# Tuning an antibody against Mth938-like domain-containing protein

The target is Mth938-like domain-containing protein: MRLTEITYDSAQPVEGYGPGYFRIGGEVLEGACLISPWGAGPWGGLEDMAGPLALIDRIDVLFVGMGADVAHVPQAFRAALEEAGIGVEAMSSPAACRTYNVLLSEGRRVAIALLPV

The starting antibody Fv, numbered sequentially along each chain: VH: QVQLVQSGAEVKKPGASVKVSCKGSGYDFTKHFSHWVRQAPGQRLEWIGEIIGFLHIIKYNQKFKGRVTLTVDISASTAYMELSSLRSEDTAVYYCARNDGKPGLDIWGQGTLVTVSS VL: DVVMTQSPLSLPVTPGEPASISCRSSQSLLSINGYNRLNWYLQKPGQSPQLLIYGASNRASGVPDRFSGSGSGTDFTLKISRVEAEDVGVYYCMQSYEFPYTFGQGTKVEIK

Backbone model:
Amino acid sequence: MRLTEITYDSAQPVEGYGPGYFRIGGEVLEGACLISPWGAGPWGGLEDMAGPLALIDRIDVLFVGMGADVAHVPQAFRAALEEAGIGVEAMSSPAACRTYNVLLSEGRRVAIALLPV
Amino acid sequence: QVQLVQSGAEVKKPGASVKVSCKGSGYDFTKHFSHWVRQAPGQRLEWIGEIIGFLHIIKYNQKFKGRVTLTVDISASTAYMELSSLRSEDTAVYYCARNDGKPGLDIWGQGTLVTVSS
Amino acid sequence: DVVMTQSPLSLPVTPGEPASISCRSSQSLLSINGYNRLNWYLQKPGQSPQLLIYGASNRASGVPDRFSGSGSGTDFTLKISRVEAEDVGVYYCMQSYEFPYTFGQGTKVEIK
């Protein structure tokens, strides 16, 4: 079942995760997902730049969760986002969730694009 | 090619409402913000708000909050701006615009003149 | 709201000569990732605005290289290295750092 896009009245922290899923705003998102202060939904992975690019001038940094461990972000993905004024920071997906929650609570302009663990 | 085509000019009385349409073509309408900007005669450009259907994000310039409603019809690839309780000061050309994968509004509609007069 | 102030408001120019337009914001437009959220537009007579520069210094697609942008933080400049007749119109700076997005007053460039 494909996840429905979710809209938030106020920013929601990532509440948890497990193999193949993330929990946020009381909902479970299966597979790769894009999470922002305004909502969450499915993400087509590292070849899908359209989702993150929709956040132009909304965020300063996108944290990219590479799954269980840190991995390299393709240069095309990074280049497109950085040209659009969005910084890209790659890390493991658990680290991305933790970093997002901390920076969100500090009022920072951030989002996460997550590959599942 | 990417285009934004707006509805035609409108003449309205004070207190009425106007709804301007903006039909997009040549791109995936659902993945781009639709921005609305107006320009009163002899005045600077003024940002009204923005909407994107993909993330259901709507943001309004607070100057217009309560009088402006932005909507999208994804199946028709059309954005709408409705401005209610019109005043003579709302006489302006209303533009829709979007960014194209980069900051800044690089695609603009042709503009819609809305004239509010007694 | 962030106030954008342009100078000059009217700029008569001679074809072939350089032109320079200043834009100052009431607060810094420099994002934490080092990106300046400042854009420049040209509105030619009777036309919709067209994007010239984004991120303070990046030329939009199709914009001639005689146009360049510079500056950071609160002070920004648009330069035209050699003005051509087709460059007449009103130039606007716009900030996209903070809602609502706001424009400068405009600088009318015309051939004298």

Every structure and binding outcome here is a computational prediction, not a measurement.

## The heavy-chain loops and light-chain CDR-L1

Does heavy-chain K31->R + heavy-chain H56->N + light-chain S31->N affect binding?

Prediction: It seems to, and binding improves. Heavy-chain K31 rests against target A50, whereas R31 forms a salt bridge with target D48. Heavy-chain H56 touches target T7, while N56 meets target L3 and hydrogen-bonds to the A40 backbone. Light-chain N31 keeps serine's hydrogen bond to target D60 and adds one to the G85 backbone. These gains may outweigh a lost salt bridge between heavy-chain K102 and target E83, though no single swap can take the credit. This mutant becomes the incumbent, the best design so far and the base for further swaps.

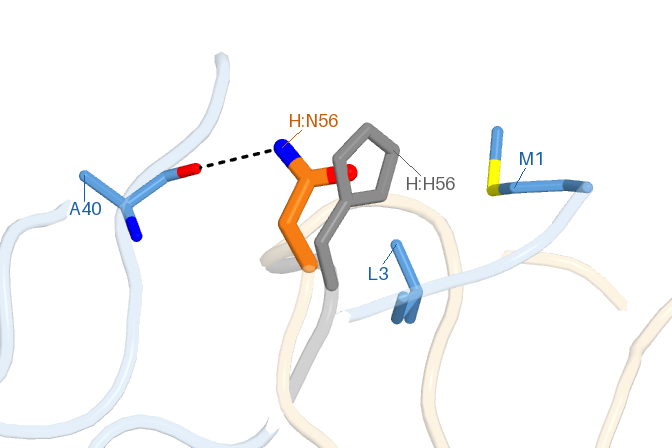
Heavy-chain H56->N near target M1, L3 and A40, with the old binder laid onto the new pose, the old side chain gray, the new one orange and target residues blue. Each close-up shows one of several predicted models, with close polar atoms joined by dashes; the text goes by what most predictions agree on, which may be fewer bonds.

Is the heavy-chain L55->I + light-chain R37->L mutant a stronger binder than the incumbent, or a weaker one?

Prediction: A far weaker one. In the incumbent, heavy-chain L55 nestles among target L34, A40 and L55. Light-chain R37 pairs with target D60 and hydrogen-bonds to the backbone of I56, I59 and A84. Leucine cannot make those polar side-chain contacts, and isoleucine branches closer to the backbone than leucine does. Either change could hurt, but the mutant cannot be placed reliably on the target, and both are dropped.

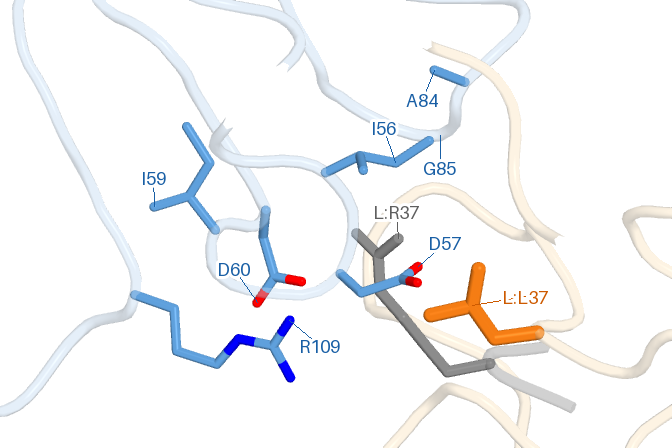
Light-chain R37->L among target I56, D57, I59, D60 and A84.

So if I introduce heavy-chain F54->W, does binding go down?

Prediction: No, it holds steady. Tryptophan keeps phenylalanine's contacts with target L34, G51 and A54, and also reaches P42, hydrogen-bonding to its backbone. Meanwhile, heavy-chain N56 loses its bond to target A40 and heavy-chain P103 slips off target A84, which may cancel the gain. The incumbent stays.

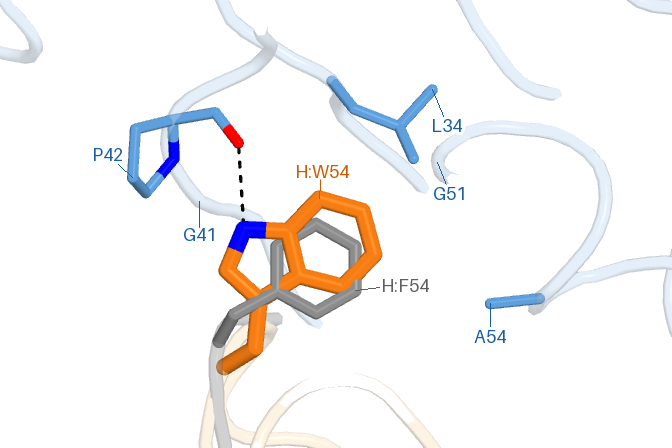
Heavy-chain F54->W beside target L34, P42, G51 and A54.

Would the heavy-chain R31->E mutant bind less well than the incumbent?

Prediction: Yes, much less well. The salt bridge with target D48 gives way to neighbouring negative charges, so repulsion is the likely cause. Heavy-chain F33, F54 and V72 also lose touch with target R58, L34 and M1, respectively. Arginine stays.

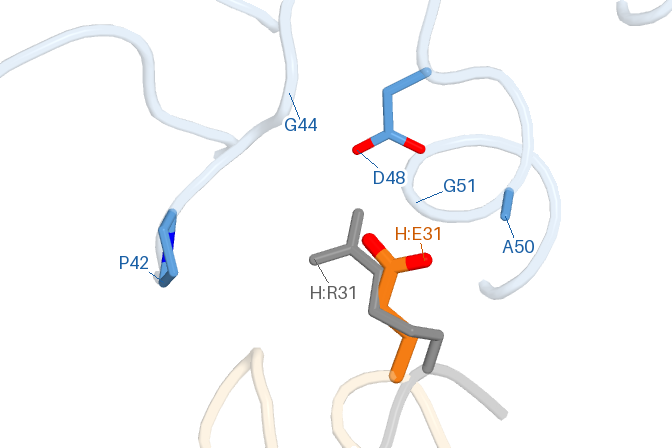
Heavy-chain R31->E near target D48, A50 and G51.

## Around target D57, R58 and D60

How does light-chain Y101->D alter the interaction with the target?

Prediction: The interaction is enhanced. Tyrosine hydrogen-bonds to the backbone of target D57, while aspartate forms a salt bridge with neighbouring R58, a charge match that plausibly explains the gain. Heavy-chain G104 picks up a backbone hydrogen bond to target D57, and heavy-chain K59 and light-chain F99 settle against target W38, although contacts with target L3 are lost. The swap joins the incumbent.

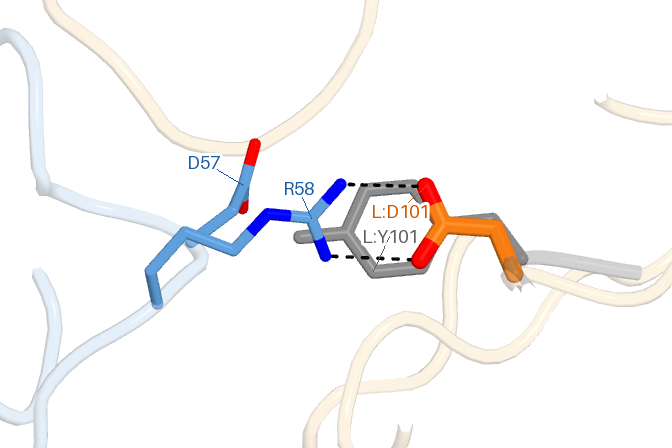
Light-chain Y101->D beside target D57 and R58.

Does heavy-chain P103->V + light-chain N31->Q enhance binding?

Prediction: No, it sharply reduces binding. In the incumbent, heavy-chain P103 in CDR-H3 lies against target I56 and A84, and light-chain N31 links target D60 to the G85 backbone. Valine gives up proline's rigid ring, and glutamine lengthens the side chain. With no dependable model of the bound mutant, this pair cannot tell us which matters. Neither is kept.

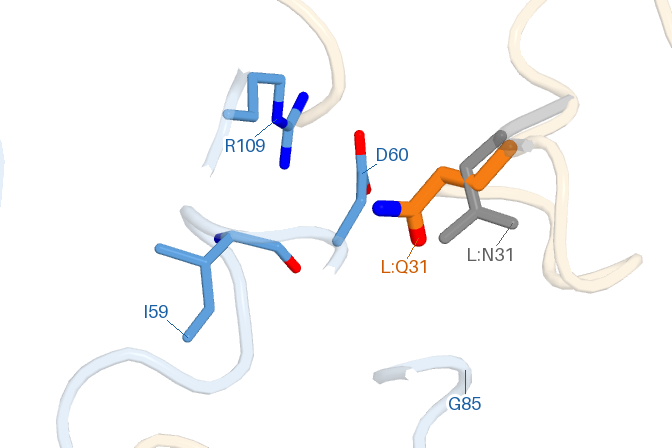
Light-chain N31->Q near target I59, D60, G85 and R109, with the mutant laid onto the earlier design's pose.

Does light-chain N31->Q affect binding on its own?

Prediction: It seems to, and binding weakens greatly. Again no trustworthy binding arrangement emerges, so this swap suffices for a large loss. Glutamine carries the same amide as asparagine, one carbon farther out, and probably overshoots the spot between target D60 and G85. Asparagine stays.

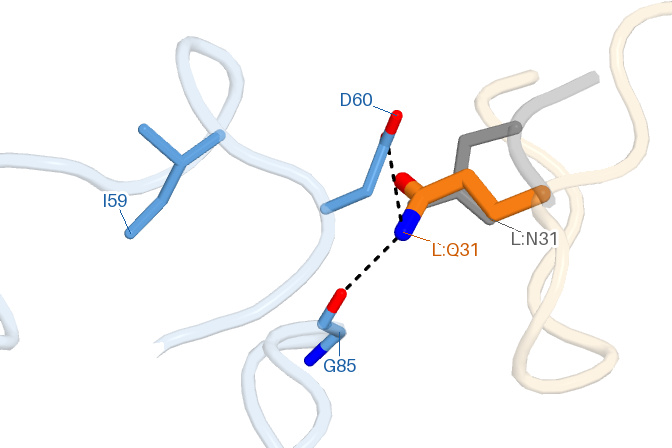
Light-chain N31->Q beside target I59, D60 and G85.

Which better describes heavy-chain P103->F + light-chain N31->R: stronger than the incumbent, or weaker?

Prediction: Much weaker. Arginine might seem a natural partner for target D60, but its length may not suit asparagine's niche. Phenylalanine could also crowd target I56 and A84, where proline sits. The mutant's placement is too uncertain to check either idea, and the incumbent stands.

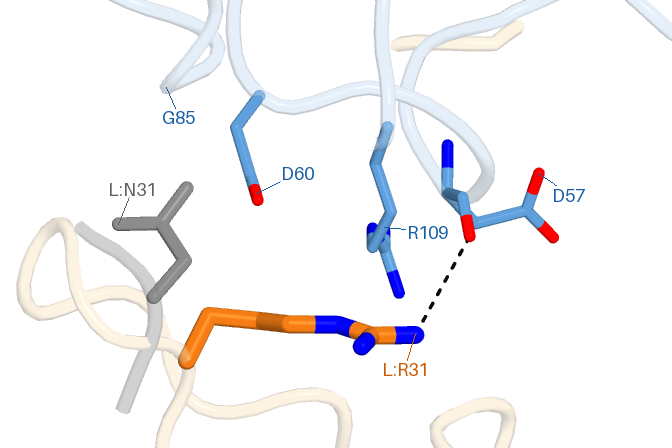
Light-chain N31->R near target D57, D60, G85 and R109.

If I introduce light-chain I32->T + light-chain S96->Y, does binding drop?

Prediction: No, it stays about level. Threonine, like isoleucine, only grazes target D60 and R108. Tyrosine leans on target D57, which serine merely brushes, but light-chain R37 loses its hydrogen bond to the target A84 backbone. The trade appears even, and neither swap is kept.

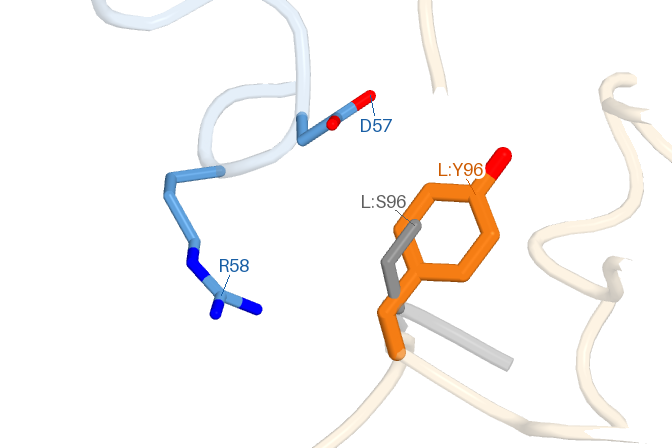
Light-chain S96->Y beside target D57 and R58.

## Heavy-chain CDR-H2 and the light-chain aromatics

Would heavy-chain L55->V + light-chain Y35->L bind less well than the incumbent?

Prediction: Yes, far less well. Valine may be too short to fill leucine's place among target L34, A40 and L55, while the light chain loses the ring that covers target A84 and G85. No reliable complex emerges to separate these effects, and both swaps are discarded.

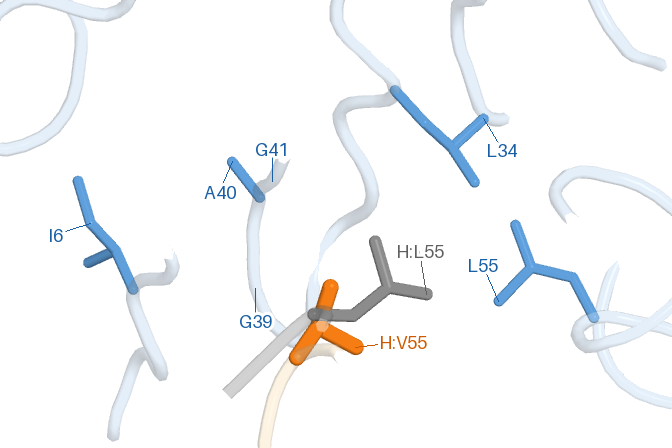
Heavy-chain L55->V among target I6, L34, A40 and L55.

How does heavy-chain N56->Y change the interaction?

Prediction: It leaves the interaction essentially unaltered. In this incumbent, asparagine only skims target W38, G39 and A40. Tyrosine reaches target L3 and I6, and the contacts do not explain why that extra hydrophobic packing brings no gain. The incumbent keeps asparagine.

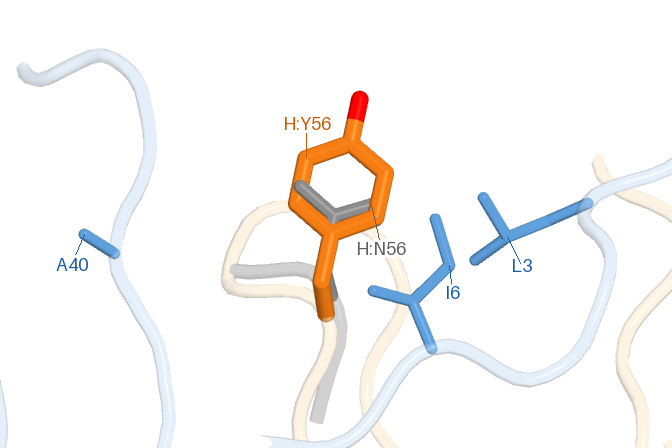
Heavy-chain N56->Y near target L3, I6 and A40.

Does the heavy-chain R31->K + F54->W + P103->L mutant enhance binding?

Prediction: No, it reduces binding. Lysine preserves the salt bridge with target D48, and tryptophan again bonds to the target P42 backbone. Leucine, however, finds no lasting partner where proline touches target I56 and A84. Heavy-chain G104 also loses its bond to target D57, and light-chain R37 its links to target I59 and D60. Losing proline is the likeliest culprit, though it is not tested alone. The incumbent stays.

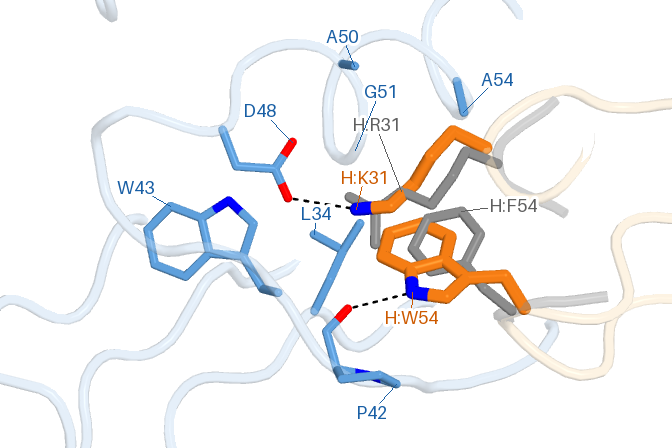
Heavy-chain F54->W + R31->K near target L34, P42, D48 and G51.

Does heavy-chain F54->W + light-chain Y97->L make a difference to binding?

Prediction: It seems to, and binding improves. Tryptophan retains the contacts with target L34, G51 and A54 and adds packing and a hydrogen bond at P42, this time with no losses elsewhere. Light-chain L97 bonds to target R109 through its own backbone, just as tyrosine does. Since tryptophan alone is neutral in an earlier incumbent, the gain may depend on the leucine, the changed background or both. Both swaps are carried forward.

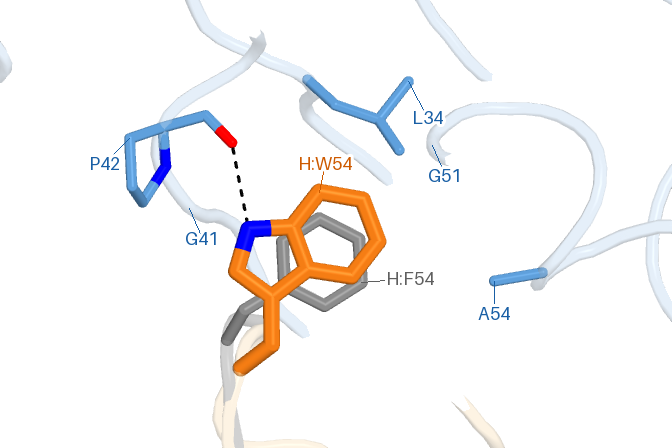
Heavy-chain F54->W with target L34, G41, P42, G51 and A54.

Is heavy-chain G53->A + light-chain F99->L a stronger binder than the incumbent, or a weaker one?

Prediction: A stronger one. Alanine brushes target M1, where glycine has no regular contact. Leucine keeps phenylalanine's contact with target R58 but gives up W38. Heavy-chain I51, N56 and I58 all close in on target L3, suggesting that CDR-H2 seats better. That may outweigh the bonds lost from heavy-chain G104 to target D57 and from light-chain R37 to target I59 and D60. Both swaps are kept, their separate effects unknown.

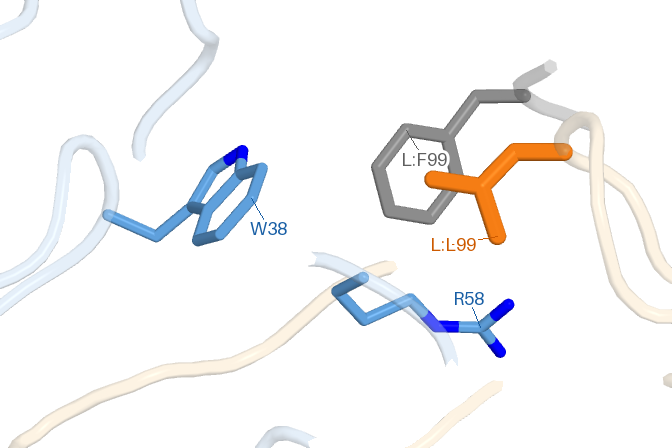
Light-chain F99->L beside target W38 and R58.

## The whole interface

That mutant is the overall best, with a confidently modelled interface and far better predicted binding than the start. It carries heavy-chain K31->R + G53->A + F54->W + H56->N and light-chain S31->N + Y97->L + F99->L + Y101->D.

Its sequence: VH: QVQLVQSGAEVKKPGASVKVSCKGSGYDFTRHFSHWVRQAPGQRLEWIGEIIAWLNIIKYNQKFKGRVTLTVDISASTAYMELSSLRSEDTAVYYCARNDGKPGLDIWGQGTLVTVSS VL: DVVMTQSPLSLPVTPGEPASISCRSSQSLLNINGYNRLNWYLQKPGQSPQLLIYGASNRASGVPDRFSGSGSGTDFTLKISRVEAEDVGVYYCMQSLELPDTFGQGTKVEIK

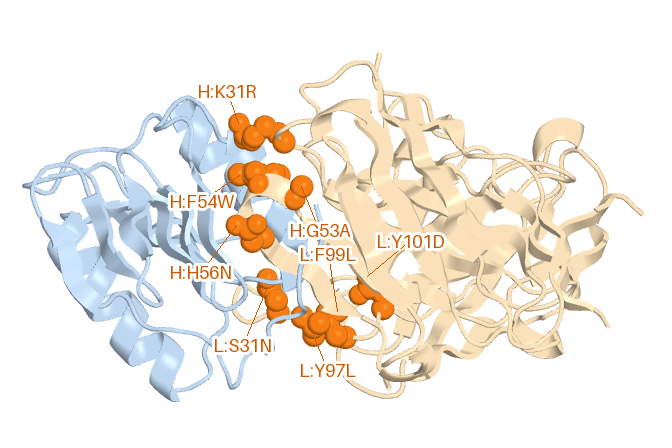
The final complex, with the target pale blue, the binder pale orange and side chains that differ from the start as orange spheres.

The predictions favor matched charges: a positive side chain at heavy-chain 31 for target D48, and aspartate at light-chain 101, joining heavy-chain E50 at target R58. They also favor a compact hydrogen-bonding residue, asparagine, at light-chain 31 beside target D60 and G85. Single swaps support these three choices.

Combined swaps give more tentative support to heavy-chain W54 and L55 for the hydrophobic surface around target L34 and P42, heavy-chain P103 and light-chain Y35 for rings against target A84, and light-chain R37 for the acidic stretch at target D57 and D60. Heavy-chain 56 and light-chain 32 and 96 look more forgiving.

The predictions argue against an acid at heavy-chain 31 and a long side chain at light-chain 31. Less certainly, they disfavor isoleucine or valine at heavy-chain 55 and the loss of heavy-chain P103, light-chain Y35 or light-chain R37.